# Designing a minibinder for L-2,4-diaminobutyric acid acetyltransferase

Target, from Pseudomonadota: MTPDTGSPRAVLRPPEATDGTALHQLVSACPPLDENSVYCNLLQCTHFAQTSVVAQAAGNLVGAITGYLVPARRDTLFVWQVAVAQAARGQGLAQRMLHHLIARAACSEVTHLETTVTGTNDASWALFEGFARDTGSELQRSPLFEQTTHFHGQHETEVLARIGPLPQFDQRQPTTDNSVHQKENTA

Starting binder, 69 residues: QDEDEELFEEAKGFIEFMLEVLRYIDPNSEEAEELAERLEKAKTLEELDEIFLETHLEIKRKNKEYFFQ

Computed backbone of the complex, before any changes:
């Protein structure tokens, strides 16, 4: 089945070790990234591959979500980074990547998703609010006050977003018979 | 008890790995040294979770990786 030429469909998959350069290029097209992110992106393509996802269209990475299980709370998936190429924005790709990610075997015991979001990042808030709505989950926000004052650098207040409880794992899986699950563009 | 101790040591190891990432980004980070000292003194999973989150925020700040529009 070939995709519609007017609506190319990205393929979602775990990152592979060979994706490091392409992931760096995707993230570098989203300022204000710098050269140091190459090392972290390589780790994400190898060490955290099973809790991460990339979106590939026409041989190019157009999206990525990187994450890992919270070290002291293995029921919680922590989302580190969401990147969507400008040309692929507005098509619900980040939402699709989140749904793909929580359906992974590595996330079978996950009940909650967490991430940190600056208070002014409306795009990230819209994404996570929409995801909570789509999964029937609560979104809890916790400002991170005293951690930012332990160090001399003063920075924007980060907010811990916690989403859950997620649907049970078997309810996250696509059917094996066909793709009757509606794939609609959502915000 | 033994399961909690195993989880504690695994979580501590993961945070030590995160501190290696932070030191790669900034080899002279005072924050990494302070977090490492707190990690060595930590005795509960709740303390590890706090250190994890602060380490994450420092990596995020220094690496300038953001959720993207």
């Amino acid at each position: 089945m070939t995709p519609d030429t007017g609506s190319p469909r990205a393929v979602l998959r775990p990152p592979e070790a060979t994706d490091g350069t392409a992931l760096h290029q995707l993230v570098s097209a989203c300022p204000p990234l710098d050269e140091n992110s190459v090392y972290c992106n390589l780790l994400q393509c190898t060490h955290f591959a099973q809790t991460s996802v990339v979106a590939q269209a026409a041989g190019n990475l157009v999206g990525a979500i990187t994450g890992y299980l919270v070290p002291a709370r293995r029921d919680t998936l922590f989302v580190w980074q969401v990147a969507v190429a400008q040309a692929a924005r507005g098509q619900g790709l980040a939402q699709r990547m989140l749904h793909h990610l929580i359906a992974r075997a590595a996330c079978s015991e996950v009940t909650h998703l967490e991430t940190t979001v600056t208070g002014t990042n409306d795009a990230s808030w819209a994404l996570f609010e929409g995801f909570a709505r789509d999964t029937g989950s609560e979104l809890q926000r916790s400002p991170l006050f005293e951690q930012t004052t332990h160090f001399h650098g003063q920075h924007e207040t980060e907010v811990l977003a916690r989403i859950g409880p997620l649907p049970q794992f078997d309810q996250r899986q696509p059917t094996t018979d066909n793709s009757v699950h509606q794939k609609e563009n959502t915000a | 008890q033994d399961e909690d101790e195993e989880l504690f040591e695994e979580a501590k190891g993961f945070i030590e790995f995160m501190l290696e990432v932070l030191r790669y980004i900034d080899p002279n980070s005072e924050e990494a040294e302070e977090l490492a000292e707190r990690l060595e003194k930590a005795k509960t999973l709740e303390e590890l979770d706090e250190i994890f989150l602060e380490t994450h925020l420092e990596i995020k700040r220094k690496n300038k990786e953001y959720f993207f529009q």

The site on the target includes aromatic residues (Phe48, Tyr68, Phe78, Trp80), a loop running from Val70 to Arg74, and a patch formed by Thr116, Leu144 and Glu158. The binder meets it mainly with its first and third helices.

All structures and outcomes here are computed by structure prediction, and none is measured. Each round alters the reference, meaning the best design so far, and is judged against it.

## Round 1: E54N and H56Q

Problem: E54N with H56Q would impair recognition of the target. True?

Solution: True, recognition is predicted to suffer. In the binder's third helix, His56 lies against the target's Phe78, Trp80 and Thr116, hydrogen bonding to the threonine. Gln56 keeps only Phe78, Asn54 merely grazes the target's Gln147 where Glu54 rested, and the binder shifts. Either change could be responsible.

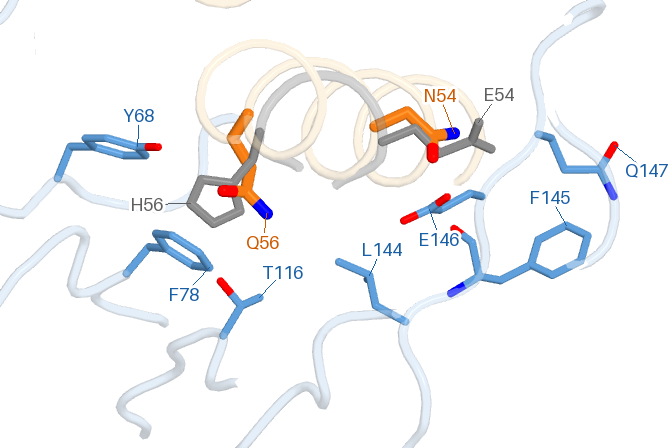
H56Q and E54N near the target's Phe78, Thr116 and Gln147, with old side chains gray, new ones orange and target residues blue. Throughout, dashed lines are the polar contacts of just the one model drawn; the text counts only contacts that most of the models share.

## Round 2: F67Y

Problem: Does the F67Y variant bind more tightly than the reference?

Solution: No, about as tightly in the prediction. Phe67, in the binder's tail, touches the target from Val79 to Val82, whereas Tyr67 settles on Pro32. The tail seems able to swap partners at little cost.

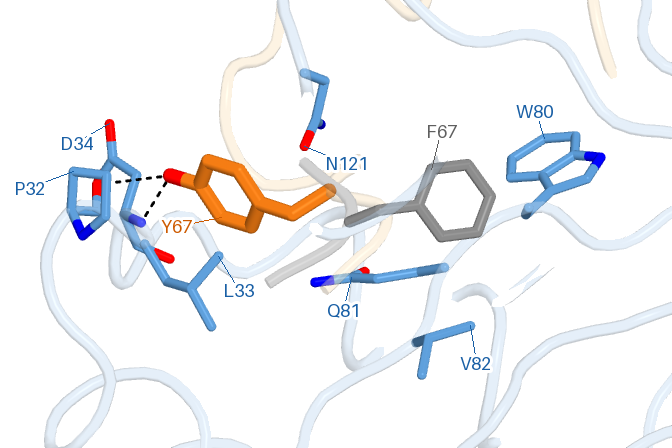
F67Y with the target's Pro32, Trp80, Gln81 and Val82.

## Round 3: Y24T

Problem: May I ask whether Y24T is bad news for binding?

Solution: Neither good nor bad, by the prediction. Neither tyrosine nor threonine at this first-helix position holds a steady contact with the target, so the ring is probably contributing little.

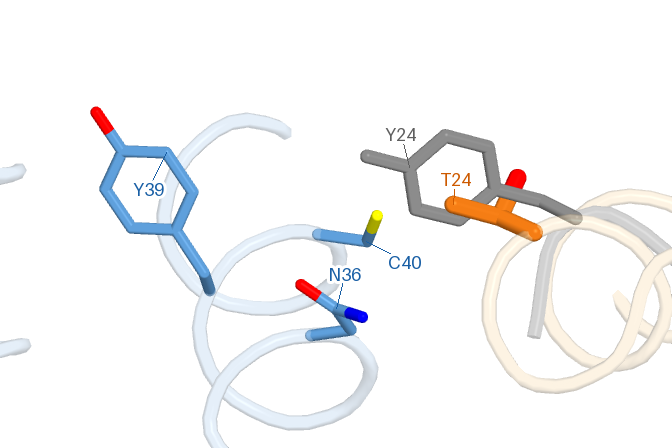
Y24T near the target's Asn36, Tyr39 and Cys40.

## Round 4: E54K and R61E

Problem: Consider E54K with R61E. Worth it?

Solution: Probably not; binding is predicted to fall. Both changes reverse a charge on the third helix. Lys54 leaves the target's Gln147 and only brushes Glu146, Glu61 loses the arginine's contact with the target's His155, and the binder moves. The two effects cannot be separated.

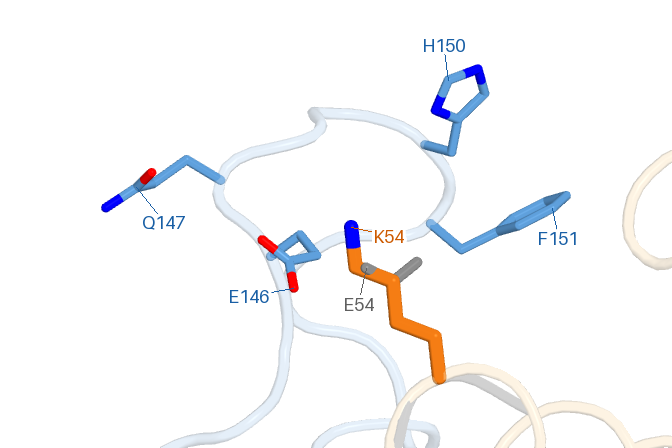
E54K near the target's Glu146, Gln147, His150 and Phe151.

## Round 5: I15Y

Problem: With I15Y, is binding tightened or loosened?

Solution: Greatly loosened, going by the model. Ile15, in the first helix, hardly reaches the target's Pro71, while Tyr15 presses against it. The binder shifts and finds new contacts with the target's Trp80 and Phe151, but its Phe52 comes off Pro71 and its Ala11 off Ala72. The bulky ring probably crowds its neighbors out of place.

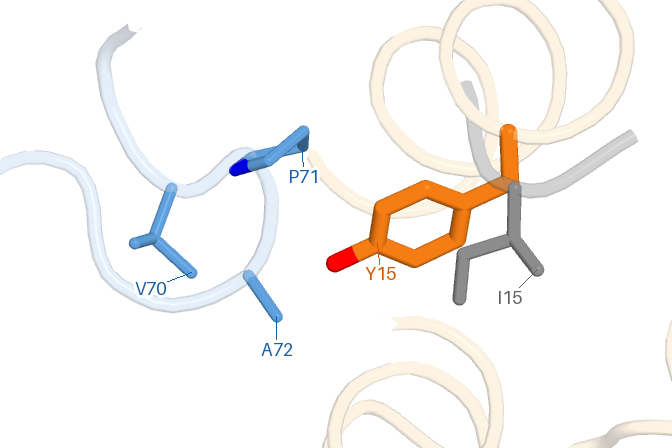
I15Y beside the target's Val70, Pro71 and Ala72.

## Round 6: L35Q and K60R

Problem: In your opinion, do L35Q and K60R push affinity up or down?

Solution: Down, as computed. Lys60, in the third helix, hydrogen bonds to the target's Thr116 and forms a salt bridge with Glu158. Arg60 keeps the hydrogen bonds but loses the bridge, a likely cost that a new bond from the binder's Glu31 to the target's His150 does not offset. Position 35 has no steady contact either way, though replacing leucine could affect the binder's fold.

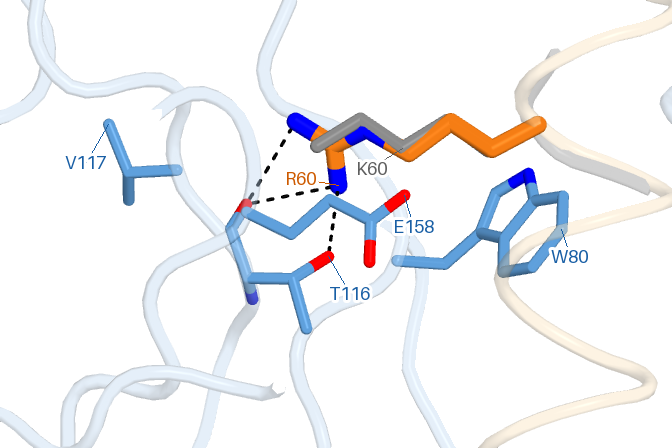
K60R with the target's Trp80, Thr116, Val117 and Glu158.

## Round 7: I25L and R38Q

Problem: I25L with R38Q would impair recognition. True?

Solution: True, the model expects poorer recognition. These positions, in the first and second helices, have no lasting target contact before or after. The binder shifts, but the contacts do not explain why.

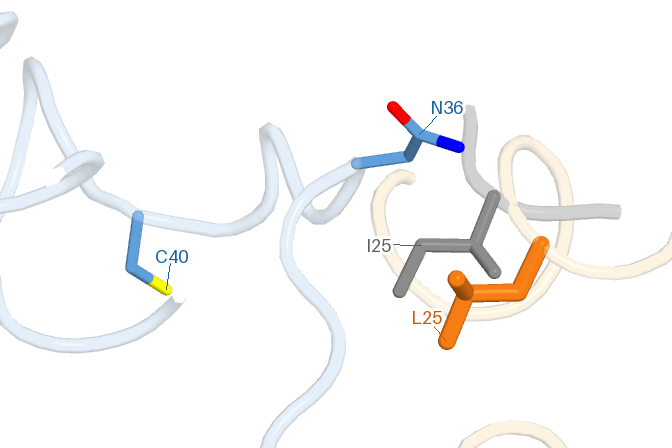
I25L near the target's Asn36 and Cys40.

## Round 8: Y24R and L53A

Problem: Does the variant with Y24R and L53A bind more tightly than the reference?

Solution: No, it is predicted to bind far less tightly, and the model cannot place it reliably. Leu53, in the third helix, normally rests on the target's Leu144, a hydrophobic contact that alanine may be too short to make. Position 24 tolerated threonine, which casts suspicion on L53A without clearing the arginine.

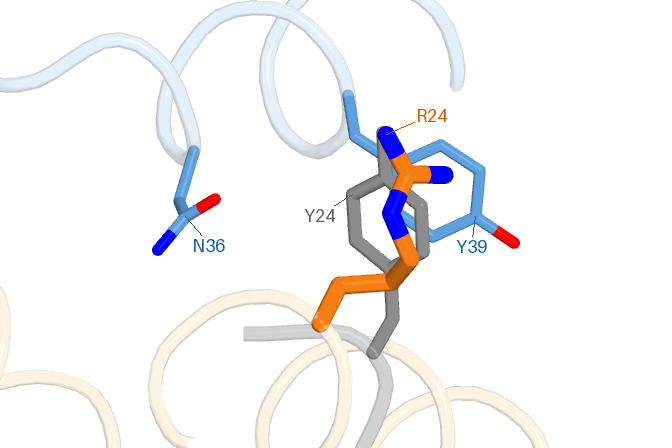
Y24R near the target's Asn36 and Tyr39.

## Round 9: L7H and V21L

Problem: Might L7H with V21L be bad news for binding?

Solution: No, the prediction is good news. Both lie in the first helix. Leu7 only leans on the target's Arg74; His7 keeps that contact, adds Ala72 and hydrogen bonds to the Pro71 backbone. The longer Leu21 reaches the target's Cys40 and Trp80, where Val21 had no steady partner.

Either gain could outweigh what is lost: the binder's Ala11 leaves Ala72, and its His56 leaves Trp80. Both changes enter the reference.

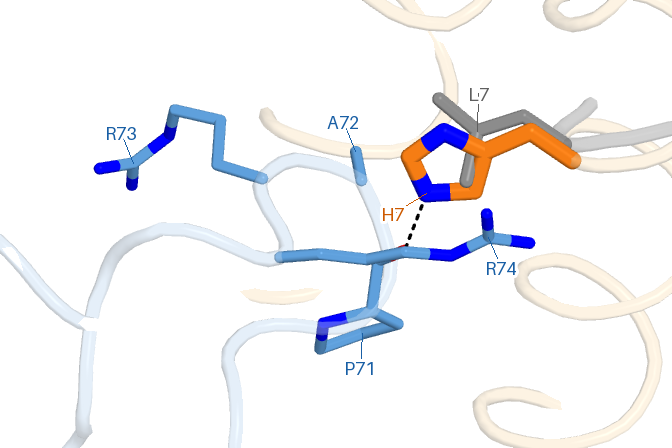
L7H with the target's Pro71, Ala72, Arg73 and Arg74.

## Round 10: L57N and Q69Y

Problem: Next come L57N and Q69Y. Worth it?

Solution: Probably not; a steep fall in binding is predicted. Leu57, in the third helix, nestles among the target's Thr116, Leu144 and Glu158, while the polar Asn57 touches only Phe145. The binder's terminal residue 69 has no steady partner in either form, so the lost leucine is the likelier cause.

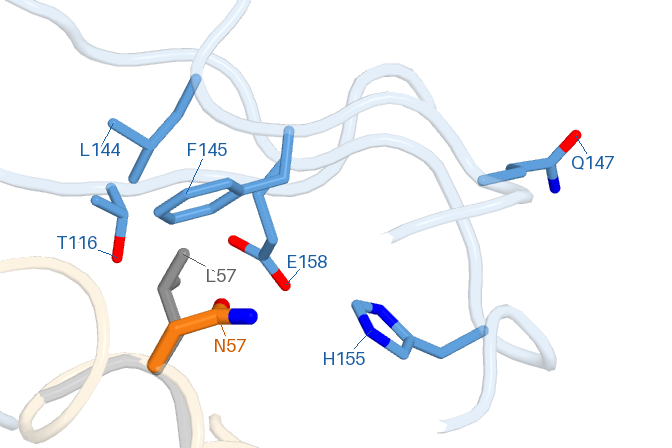
L57N with the target's Thr116, Leu144, Phe145 and Glu158.

## Round 11: E31Q and R61K

Problem: With E31Q and R61K, is binding tightened or loosened?

Solution: Loosened, the model suggests. Glu31, in the second helix, hydrogen bonds to the target's His152, and Arg61 skims Gln147 and His152. Neither replacement keeps a steady contact, and the binder shifts. Even these conservative swaps seem to weaken this edge of the interface, though their shares are unknown.

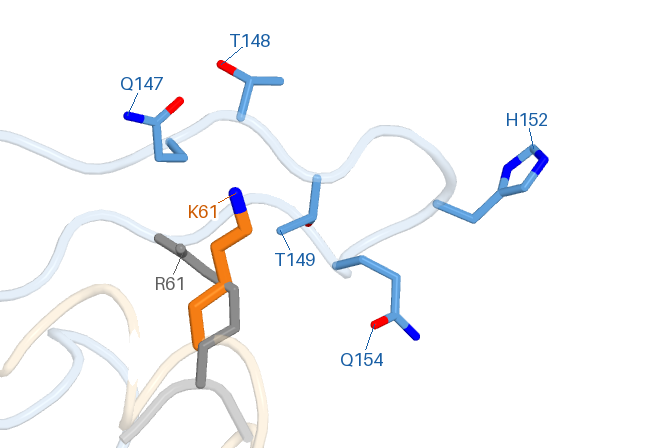
R61K near the target's Gln147, His152 and Gln154.

## Round 12: D49E

Problem: What is your view: does D49E push affinity up or down?

Solution: Sharply down, as predicted by the model. Like Asp49, Glu49 in the third helix touches the target's Ala72 and forms a salt bridge with Arg73, so the contacts do not account for the drop. The extra methylene may fit poorly against this loop.

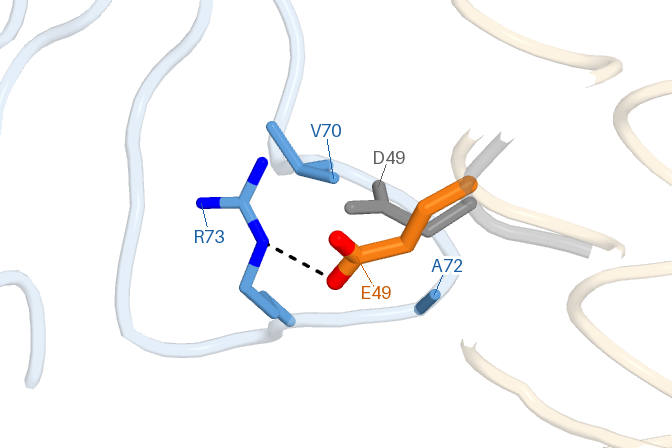
D49E with the target's Val70, Ala72 and Arg73.

## Round 13: L57A

Problem: L57A would impair recognition. True?

Solution: True, and the predicted damage is large. Ala57 gives up the target's Thr116, Leu144 and Glu158 for Phe145, and the binder shifts. This lone change echoes round 10: both a small and a polar replacement leave the patch, suggesting that it needs leucine's hydrophobic bulk.

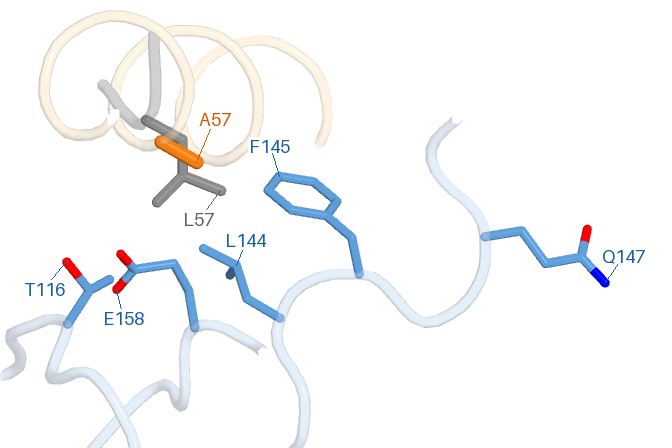
L57A with the target's Thr116, Leu144, Phe145 and Glu158.

## Round 14: F52W

Problem: Does the F52W variant bind more tightly than the reference?

Solution: Yes, more tightly in the prediction. Phe52, in the third helix, sits among the target's Tyr68, Val70, Pro71 and Phe78. Trp52 keeps them all and adds a hydrogen bond to Tyr68, although the binder's Ile59 leaves the target's Trp80. Indole offers a broader face and an NH donor, which plausibly suit this pocket. F52W joins the reference.

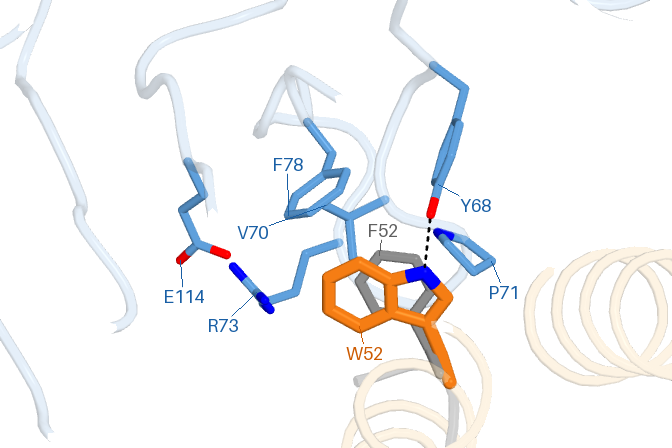
F52W among the target's Tyr68, Val70, Pro71 and Phe78.

## Round 15: H7Q and W52T

Problem: May I ask whether H7Q with W52T is bad news for binding?

Solution: Yes, very bad news in the model. Gln7 still hydrogen bonds to the target's loop backbone, but little Thr52 scarcely reaches the target's Tyr68 and leaves the rest of the pocket. The binder's His56 also loses its bond to Thr116, and its Leu57 parts from Leu144. The vacated pocket is the likelier cause, though neither change is tested alone.

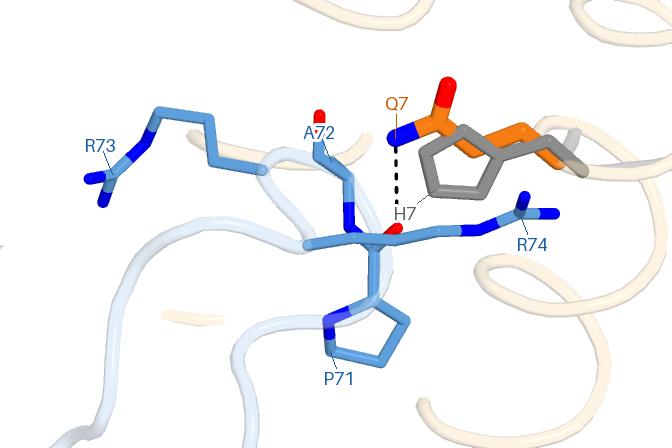
H7Q with the target's Pro71, Ala72, Arg73 and Arg74.

## Round 16: E50K

Problem: Suppose we try E50K. Worth it?

Solution: Not for binding; little difference is expected. Glu50, in the third helix, has no steady target contact, and Lys50 only brushes the target's Gln147. Charge seems to matter little here, and the reference keeps glutamate.

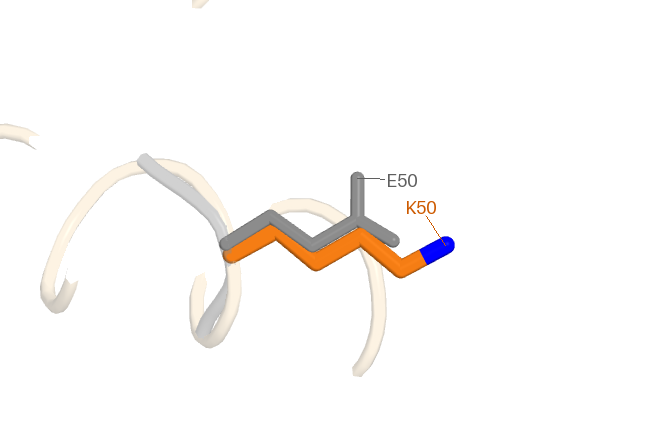
E50K, with no target residue near enough to be drawn.

## Round 17: R38H and F68K

Problem: With R38H and F68K, is binding tightened or loosened?

Solution: Seemingly neither, as modelled. The binder's position 38 stays out of steady contact, and its tail loses only a glancing touch between Phe68 and the target's Glu35. Neither change is kept.

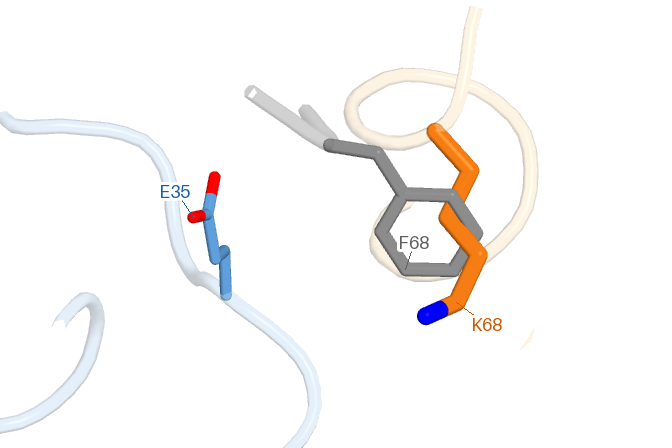
F68K near the target's Glu35.

## Round 18: W52E

Problem: Would you say W52E pushes affinity up or down?

Solution: Far down, by the prediction. Glu52 still hydrogen bonds to the target's Tyr68 and touches Pro71, but loses Val70 and Phe78. A hydrogen bond alone is apparently not enough, and a charged group probably sits poorly in this largely hydrophobic pocket.

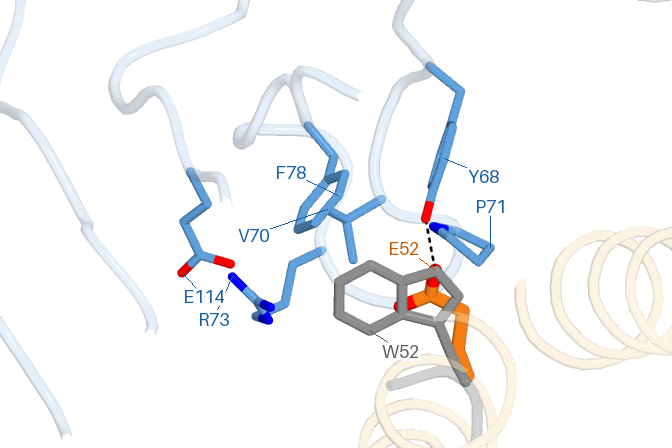
W52E among the target's Tyr68, Val70, Pro71 and Phe78.

## The final design

The best design comes from round 14 and carries L7H, V21L and F52W. It is predicted to bind far better than the start, with a confidently modelled interface.

Final sequence: QDEDEEHFEEAKGFIEFMLELLRYIDPNSEEAEELAERLEKAKTLEELDEIWLETHLEIKRKNKEYFFQ

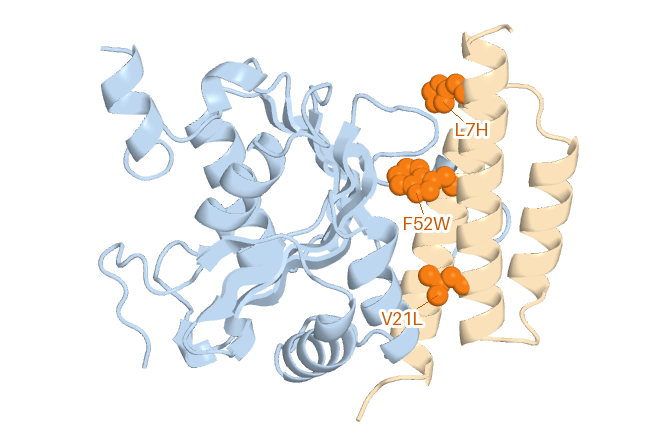
The final complex, with the target pale blue, the binder pale orange and side chains that differ from the start as orange spheres.

## What this target wants

The predictions favor a large aromatic at binder position 52, with tryptophan the best tried, against the target's Tyr68, Val70, Pro71 and Phe78. They also favor leucine at 57, and probably at 53, beside the target's Leu144. On the first helix, His7 and Leu21 help as a pair, with histidine bonding to the target's Pro71 backbone and leucine finally resting on Tyr39, Cys40 and Leu43. The binder's Phe14 and Phe17 cover the target's Phe48 but are untested.

Among polar contacts, the predictions favor the short Asp49 opposite the target's Arg73. Evidence from paired changes also supports keeping His56 on Thr116, Lys60 on Thr116 and Glu158, and Glu31, Glu54 and Arg61 along the target's Gln147 to His155 stretch.

They argue against a bulky ring at binder position 15, a longer acid at 49, and small or polar residues at 52 and 57. The swaps tried at 50, 67 and 68, and threonine at 24, are tolerated but bring no predicted gain.